# Design review: an antibody Fv against Saprolegniaceae BolA

Target, BolA protein from Saprolegniaceae (possibly a single domain): MMLRRSGRVATLAAVRSFATTAEESMRASLLKALDATHVQVDDISGGCGSMYKIEVVSPAFEGKSRVAQHRLVNEVIKEEIGGMHGLTVKTWTPAQYKPAA

Starting Fv (heavy chain H: and light chain L:, each numbered sequentially; target residues are unprefixed): VH: DVQLQESGPSLVKPSQTLSLTCSVTGDSSGIAVASWIRKFPGNRLEYMGYVSLTGRSRYNPSLKSRISITRDTSKNQYYLDLNSVTTEDTATYYCANLYQAYWGQGTLVTVSA VL: DIVLTQSPATLSVTPGNSVSLSCRASQSVDRNLHWYQQKSHESPRLLIKFASSLLSGIPSRFSGSGSGTDFTLSINSVETEDFGMYFCQQAYTRIETFGGGTKLEIK

Backbone model:
Amino acid sequence: MMLRRSGRVATLAAVRSFATTAEESMRASLLKALDATHVQVDDISGGCGSMYKIEVVSPAFEGKSRVAQHRLVNEVIKEEIGGMHGLTVKTWTPAQYKPAA
Amino acid sequence: DVQLQESGPSLVKPSQTLSLTCSVTGDSSGIAVASWIRKFPGNRLEYMGYVSLTGRSRYNPSLKSRISITRDTSKNQYYLDLNSVTTEDTATYYCANLYQAYWGQGTLVTVSA
Amino acid sequence: DIVLTQSPATLSVTPGNSVSLSCRASQSVDRNLHWYQQKSHESPRLLIKFASSLLSGIPSRFSGSGSGTDFTLSINSVETEDFGMYFCQQAYTRIETFGGGTKLEIK
Repeated sequence: MMLRRSGRVATLAAVRSFATTAEESMRASLLKALDATHVQVDDISGGCGSMYKIEVVSPAFEGKSRVAQHRLVNEVIKEEIGGMHGLTVKTWTPAQYKPAA
Repeated sequence: DVQLQESGPSLVKPSQTLSLTCSVTGDSSGIAVASWIRKFPGNRLEYMGYVSLTGRSRYNPSLKSRISITRDTSKNQYYLDLNSVTTEDTATYYCANLYQAYWGQGTLVTVSA
Repeated sequence: DIVLTQSPATLSVTPGNSVSLSCRASQSVDRNLHWYQQKSHESPRLLIKFASSLLSGIPSRFSGSGSGTDFTLSINSVETEDFGMYFCQQAYTRIETFGGGTKLEIK
């Protein structure tokens, strides 16, 4: 599950044990600003803050194109985006979202 | 970059509705969460509620029967209405964004007969 | 409702000395605890977000620590510009709450 081995299990386990302040901040912001039902924010650059994967489930996405949904996410985190080299955003309405079993 | 400014009356009579406007400039897309906070005499701060990017509003339960917070995205303005005011609603009223990193300058509203 | 209790209510200090201000939450707010400064006739100014993250432009003599229920704002070598009110705020719940404040004043 999660991030898999890169050859050093202890290093991967340490990284996955702690959310960064930036991850917590963006998650809290998205939850409130978008009335979201689920948000996940992962720094995928080993804690450097340059690469993120963000997942958001929100009723605010209903009836909107993928581009419009991503623009809503970007609007909430617009100050943080300036420090990123890469960002992957995934968006769902609550009806589309099925938690992993 | 983002500037917020409150406007509205400085004196309101008991039983009337207090109506304030928060105008946002400096960024074309407005703010994701517009919060209203007030400071009473004696330095007590109260979070009144907010309106989000989605247009959803949520209110402090102590005020929910009297308060309305709304937005007009075309004007980049956010509004506070507080009904049936008493002298205990005398306070400085602020609008602020998400994280409250940007605050308006505040407007003192006195409720007096 | 989450109640934030700040102590002491008033803290008198000579410039150059260091101080710590306490904020205790009635229940866990994880790290969703923020610190503000408010000087007379000014709007509140956000110093620290998420317990320990110092905002850009805030002097490095300010620092924050804690998680859960117990939080501390520290000021290393207080300067005369630092006097005023300090508030903690939780945003763990959608309706936020503020502490009662600590007045930092010159001794």

Every structure here is computed, and every verdict on binding is a prediction from the modeled interface rather than a measurement.

## Step 1

The starting Fv, the first template, receives H:alanine 32 to phenylalanine, H:tyrosine 99 to threonine and L:glutamate 96 to tryptophan. Originally, H:Ala32 touches Val76, H:Tyr99 hydrogen-bonds to Ser25 and Ser29, and L:Glu96 forms a salt bridge with Lys32.

The combination is predicted to be severely damaging, so the template stays. H:Phe32 finds no steady partner, H:Thr99 only grazes Ser29, and L:Trp96 meets Lys32 without balancing its charge. The lost polar interactions probably contribute.

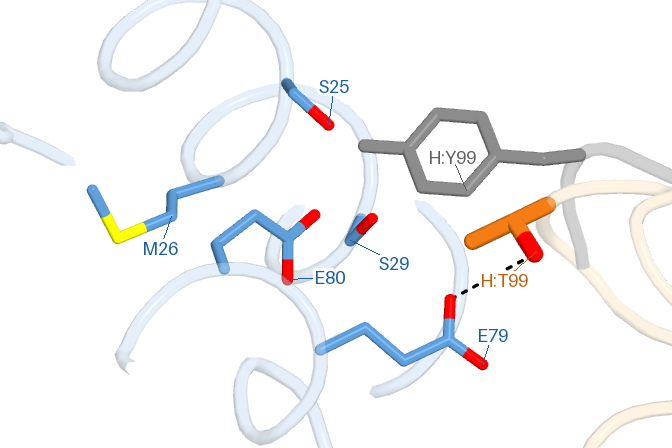
H:tyrosine 99 to threonine near Ser25 and Ser29, with the old side chain gray, the new one orange and target residues blue. Here and below, any dashes link polar atoms that lie close in one sampled model; a bond that most other predictions lack is treated as absent in the text.

## Step 2

The mutations are H:aspartate 27 to serine, H:serine 52 to tyrosine and L:serine 52 to tyrosine. H:Asp27 pairs with Lys78, H:Ser52 rests against Ala33, and L:Ser52 has no stable contact.

This set is predicted to be damaging and is dropped. H:Tyr52 spans Ala33 to Asp35, hydrogen-bonding to the latter, but H:Ser27 holds Lys78 by only a hydrogen bond and L:Arg31 releases Glu24. Weaker charge pairing may outweigh the added contact.

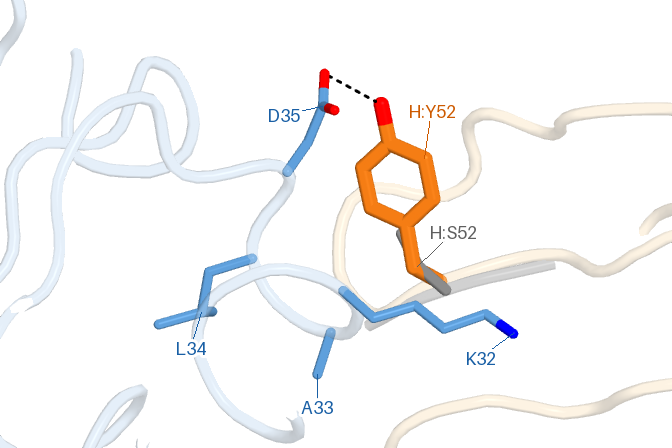
H:serine 52 to tyrosine beside Lys32, Ala33, Leu34 and Asp35.

## Step 3

Next come H:serine 29 to leucine, H:glycine 30 to arginine and H:serine 52 to leucine. H:Ser29 hydrogen-bonds to Glu75 and Lys78, H:Gly30 brushes Lys78, and H:Ser52 touches Ala33.

The result is predicted to be damaging, leaving the template unchanged. H:Arg30 gains a salt bridge to Glu75, but H:Leu29 disengages. Although H:Leu52 still meets Ala33, neighboring H:Leu53 loses both Leu72 and its backbone hydrogen bond with Ala33, suggesting that CDR-H2 sits less snugly.

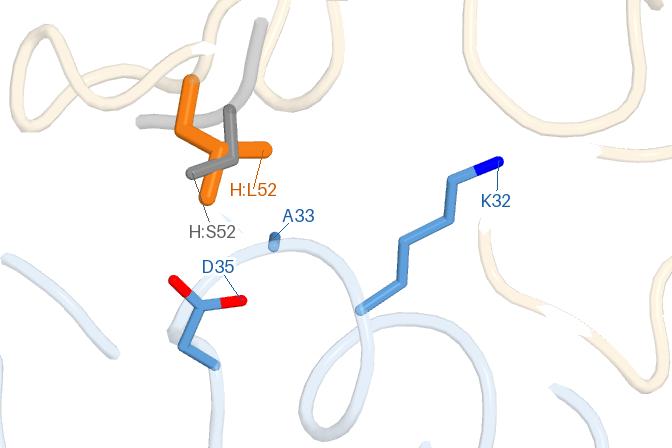
H:serine 52 to leucine near Lys32, Ala33 and Asp35.

## Step 4

This step combines H:arginine 56 to lysine, L:arginine 31 to tyrosine and L:arginine 94 to glycine. H:Arg56 pairs with Asp35 and L:Arg31 with Glu24, while L:Arg94 hydrogen-bonds to Leu31 and Lys32.

Replacing them is predicted to be severely damaging, and the arginines stay. H:Lys56 touches Asp35 without a salt bridge, and neither L:Tyr31 nor L:Gly94 holds the target. Removing several polar anchors together is the likely cost.

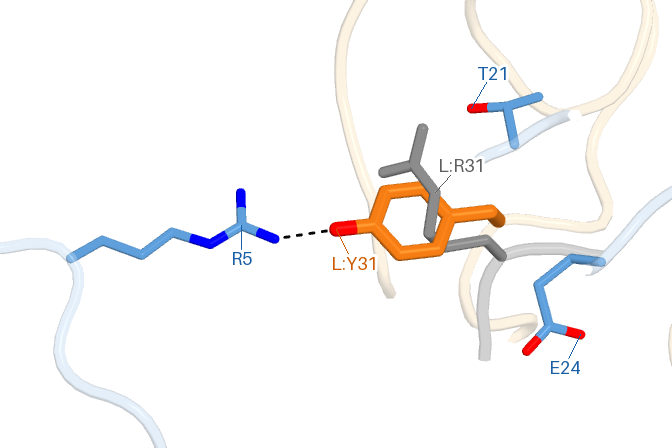
L:arginine 31 to tyrosine, with Arg5, Thr21 and Glu24.

## Step 5

H:valine 33 to serine accompanies H:tyrosine 50 to histidine and L:lysine 49 to arginine. H:Val33 lies against Lys32 and Ala33, H:Tyr50 flanks Lys32, and framework residue L:Lys49 skims Ser25.

The variant is predicted to be highly damaging and is set aside. H:His50 keeps Lys32 and L:Arg49 hydrogen-bonds to Ser25, but H:Ser33 loses contact. A small polar side chain probably cannot replace valine against alanine and the hydrocarbon stem of lysine.

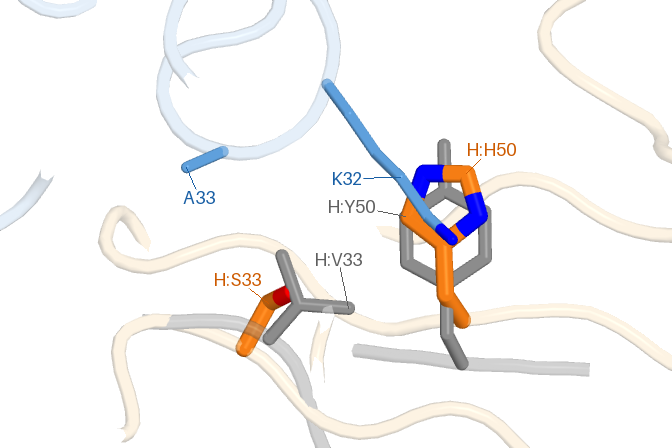
H:valine 33 to serine and H:tyrosine 50 to histidine beside Lys32 and Ala33.

## Step 6

The template receives H:glycine 30 to glutamine, H:arginine 56 to leucine and L:phenylalanine 50 to tryptophan. H:Gly30 grazes Lys78, H:Arg56 pairs with Asp35, and L:Phe50 covers Thr21, Glu24, Ser25 and Ala28.

These mutations are predicted to be tolerated, with no clear gain, and are not kept. L:Trp50 covers the same helical face, H:Gln30 brushes Glu75, and H:Leu56 still touches Asp35. The H:Arg56 salt bridge appears dispensable, perhaps because H:Arg58 also pairs with Asp35.

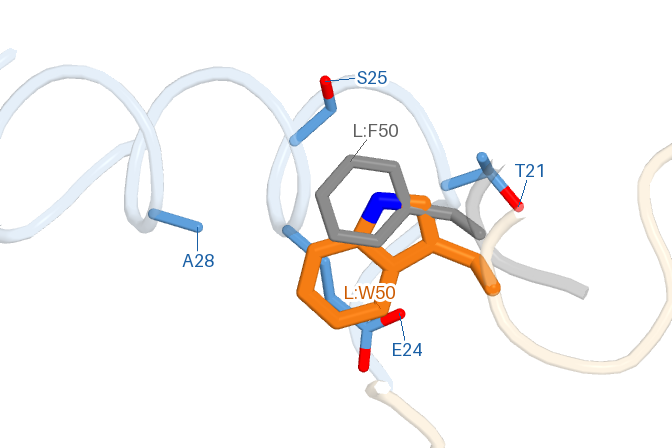
L:phenylalanine 50 to tryptophan against Thr21, Glu24, Ser25 and Ala28.

## Step 7

CDR-H2 takes H:serine 52 to tyrosine, H:leucine 53 to glycine and H:arginine 58 to tyrosine. H:Ser52 touches Ala33; H:Leu53 bonds to that residue's backbone and contacts Leu72 and Glu75; H:Arg58 pairs with Asp35.

The change is predicted to be tolerated, roughly matching the template without replacing it. H:Gly53 disengages and H:Tyr58 scarcely reaches Asp35, but the Fv shifts: H:Tyr52 hydrogen-bonds to the Lys32 backbone, and H:Ile31 meets Ala33 and Glu75. This repositioning may offset the losses.

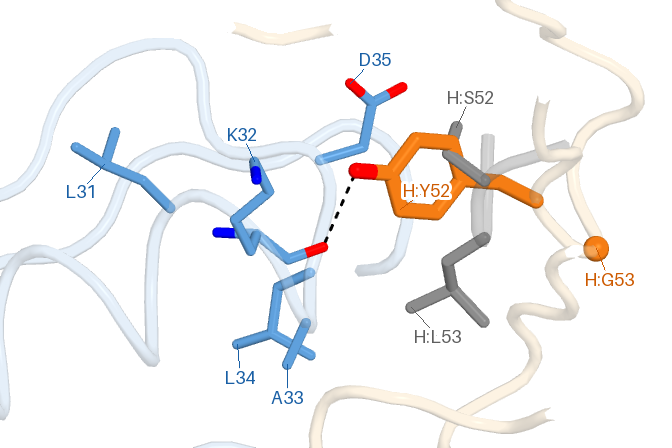
H:serine 52 to tyrosine and H:leucine 53 to glycine along Leu31 to Asp35, with the old binder overlaid on the new pose.

## Step 8

H:valine 33 to glutamate is paired with H:tyrosine 50 to valine. Both original residues press against Lys32, and H:Val33 also meets Ala33.

The pair is predicted to be severely damaging and is discarded. H:Glu33 makes only glancing contact, H:Val50 makes no steady contact, and H:Tyr47 loses its hydrogen bond to Lys32. The glutamate forms no salt bridge, suggesting that this side of Lys32 needs close packing more than another charge.

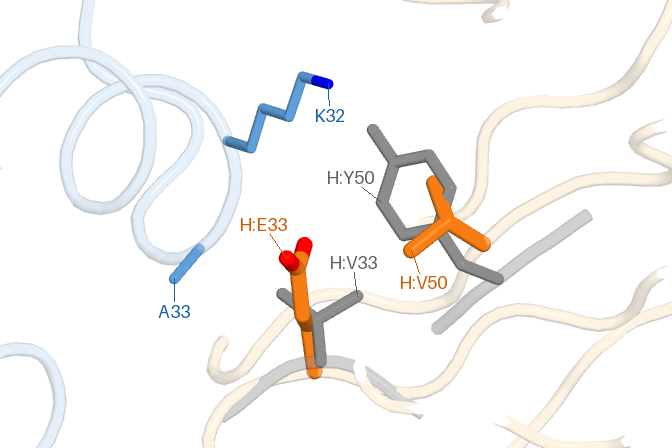
H:valine 33 to glutamate and H:tyrosine 50 to valine near Lys32 and Ala33.

## Step 9

Here the mutations are H:serine 29 to tyrosine, H:glycine 30 to tyrosine and L:glutamate 96 to aspartate. H:Ser29 hydrogen-bonds to Glu75 and Lys78, H:Gly30 skims Lys78, and L:Glu96 pairs with Lys32.

Together they are predicted to be damaging, so the template stands. H:Tyr30 reaches Lys78 and Glu79, but H:Tyr29 forfeits the serine's hydrogen bonds. Since L:Asp96 preserves the salt bridge, the bulky CDR-H1 replacements seem the likelier cause.

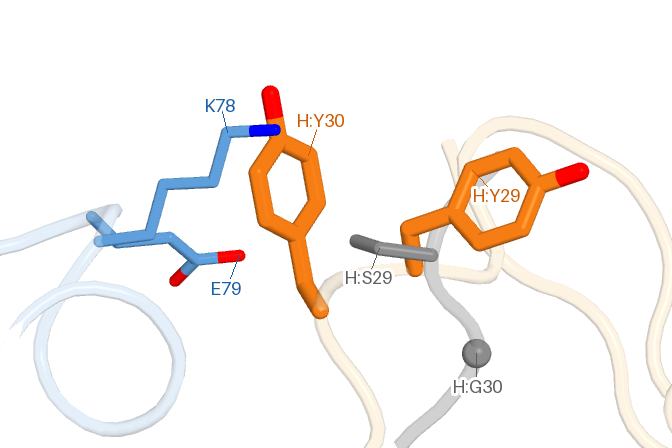
H:serine 29 to tyrosine and H:glycine 30 to tyrosine near Lys78 and Glu79, with the old binder overlaid on the new pose.

## Step 10

This step brings H:serine 52 to asparagine, H:leucine 53 to phenylalanine and L:aspartate 30 to serine. H:Ser52 touches Ala33, H:Leu53 engages Ala33, Leu72 and Glu75, and L:Asp30 lacks a steady partner.

The set is predicted to be advantageous and becomes the template. H:Asn52 hydrogen-bonds to the backbones of Lys32 and Ala33, while H:Phe53 nestles among Ala33, Leu34, Leu72, Glu75 and Val76. L:Ser30, L:Asn32 and L:Tyr92 now meet Glu24, although CDR-H1 loses its bonds to Lys78. The ring plausibly fills a largely hydrophobic patch between helices, and removing aspartate may ease repulsion from Glu24, but no single mutation can be credited.

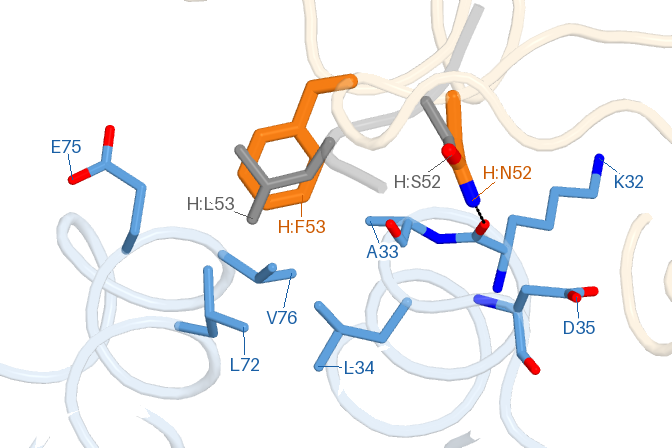
H:leucine 53 to phenylalanine and H:serine 52 to asparagine among Lys32, Ala33, Leu34, Leu72, Glu75 and Val76.

## Step 11

The new template receives H:tyrosine 99 to proline and L:tyrosine 92 to valine. H:Tyr99 hydrogen-bonds to Ser25 and Ser29, while L:Tyr92 lies along Glu24 and Arg27.

The exchange is predicted to be damaging, and both tyrosines stay. H:Pro99 merely brushes Ser29, L:Val92 disengages, and L:Asn32 lets go of Glu24. The smaller side chains probably lack the reach to hold this helix.

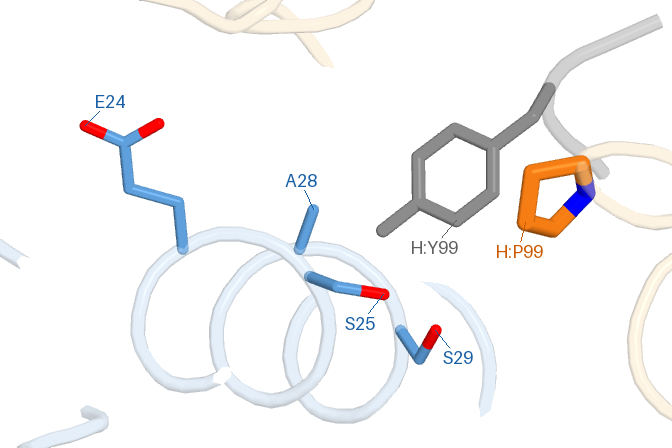
H:tyrosine 99 to proline facing Glu24, Ser25, Ala28 and Ser29.

## Step 12

H:alanine 32 to leucine comes with L:glutamate 96 to aspartate. In this template, H:Ala32 only grazes Ala33, and L:Glu96 lies against Lys32 in a salt bridge.

This pair is predicted to be advantageous, and both mutations join the template. H:Leu32 reaches Val76, L:Asp96 keeps the salt bridge, and H:Tyr50 gains a hydrogen bond to Asp35. Leucine may extend the hydrophobic contact beside H:Phe53, though its effect is not separated from the aspartate's.

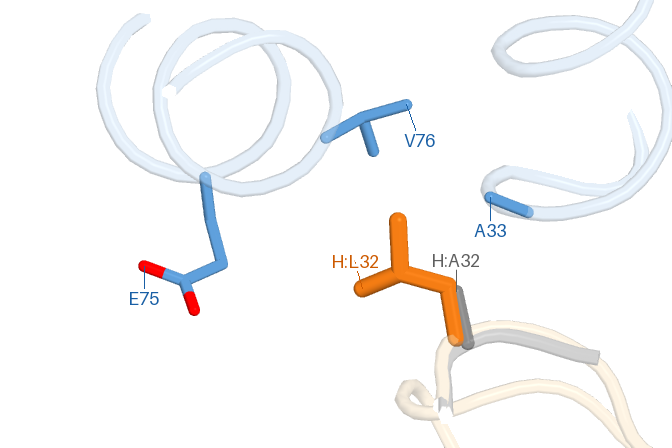
H:alanine 32 to leucine near Ala33, Glu75 and Val76.

## Step 13

The light chain takes L:asparagine 32 to tyrosine and L:arginine 94 to lysine. L:Asn32 hydrogen-bonds to Glu24. L:Arg94 touches Leu31, pairs with Asp35, and bonds to the backbones of Asp35 and Ala36.

Predicted to be tolerated but no better, the variant is not adopted. L:Tyr32 trades the hydrogen bond for contact across Glu24, Arg27 and Ala28, apparently an even exchange, while L:Lys94 reproduces the arginine's polar interactions.

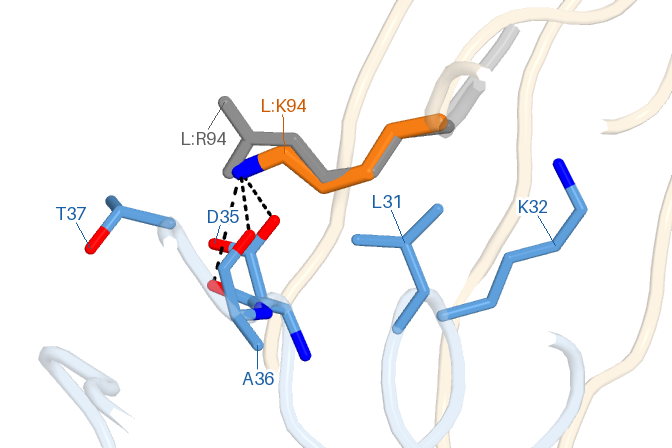
L:arginine 94 to lysine beside Leu31, Lys32, Asp35 and Ala36.

## Step 14

H:phenylalanine 53 to tyrosine and H:tyrosine 99 to histidine accompany L:arginine 94 to lysine. H:Phe53 occupies the patch around Leu34 and Leu72, H:Tyr99 rests on Ser29, and L:Arg94 holds Asp35 and Ala36.

The trio is predicted to be tolerated, with little net change, and the template remains. H:Tyr53 adds a hydrogen bond to the Leu72 backbone, H:His99 bonds to Ser29, and L:Lys94 keeps the arginine's partners. The new bonds may only repay the cost of taking polar groups out of water.

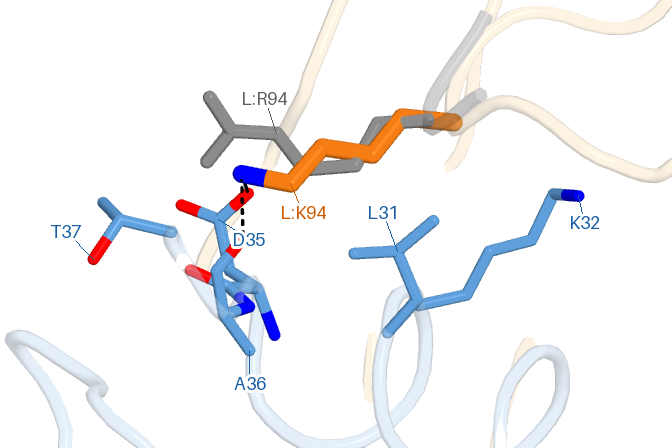
L:arginine 94 to lysine with Leu31, Asp35, Ala36 and Thr37.

## Step 15

The mutations are H:valine 33 to isoleucine and L:aspartate 96 to glycine. H:Val33 contacts Lys32 and Ala33, and L:Asp96 balances the charge of Lys32.

Their joint effect is predicted to be severely damaging, and neither is kept. H:Ile33 retains the valine's contacts, whereas L:Gly96 loses the salt bridge, and H:Tyr50 no longer bonds to Asp35. The missing acid is the likelier cause, although crowding by isoleucine cannot be excluded.

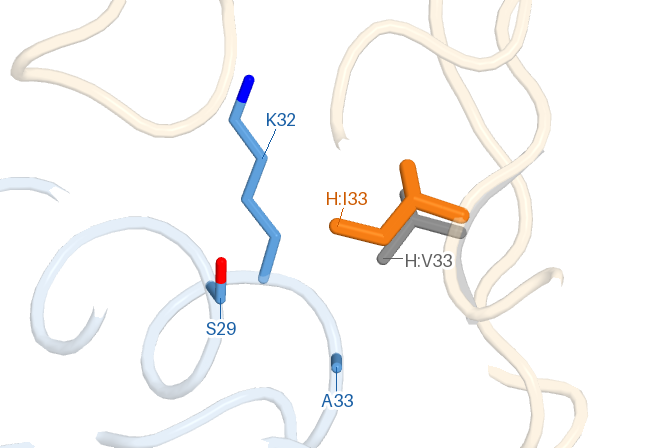
H:valine 33 to isoleucine near Ser29, Lys32 and Ala33.

## Step 16

This step combines H:glutamine 100 to leucine, L:asparagine 32 to serine and L:arginine 94 to lysine. H:Gln100 skims Glu79, L:Asn32 hydrogen-bonds to Glu24, and L:Arg94 grips Asp35 and Ala36.

The combination is predicted to be tolerated, about level with the template, which stays. H:Leu100 has no steady contact, while L:Ser32 and L:Lys94 preserve their predecessors' interactions, which probably explains the even result.

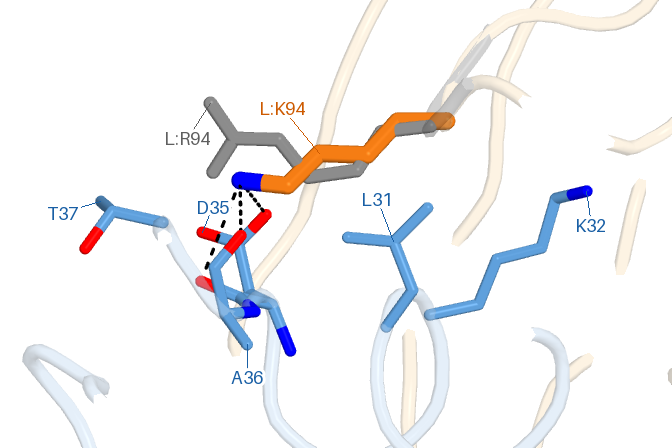
L:arginine 94 to lysine near Leu31, Asp35 and Ala36.

## The resulting design

The best design is the template from step 12, carrying H:Leu32, H:Asn52, H:Phe53, L:Ser30 and L:Asp96. It is predicted to bind far better than the starting Fv, with a confidently modeled interface.

Final Fv: VH: DVQLQESGPSLVKPSQTLSLTCSVTGDSSGILVASWIRKFPGNRLEYMGYVNFTGRSRYNPSLKSRISITRDTSKNQYYLDLNSVTTEDTATYYCANLYQAYWGQGTLVTVSA VL: DIVLTQSPATLSVTPGNSVSLSCRASQSVSRNLHWYQQKSHESPRLLIKFASSLLSGIPSRFSGSGSGTDFTLSINSVETEDFGMYFCQQAYTRIDTFGGGTKLEIK

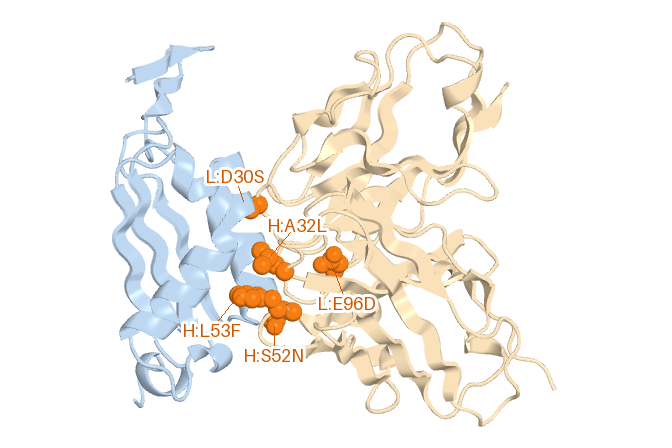
The whole final complex, with the target pale blue, the binder pale orange and side chains that differ from the start as orange spheres.

## What this target wants

The predictions favor surrounding Lys32 with an acid at L:96, a compact hydrophobic residue at H:33 and an aromatic ring at H:50. They also favor phenylalanine or tyrosine at H:53 between Leu34 and Leu72, leucine at H:32 against Val76, and asparagine at H:52 for the target's backbone. Because mutations come in groups, these individual preferences are inferences.

Around Asp35, the models favor positive charge, with either arginine or lysine at L:94. The helix from Thr21 to Ser29 suits rings at L:50, L:92 and H:99, and a neutral residue at L:30. L:32 and H:56 appear more forgiving.

The predictions argue against removing the acid at L:96, making H:33 polar, stripping several arginines at once, or replacing the CDR3 tyrosines with small side chains. Bulky residues at H:29 appear only in variants predicted to bind worse.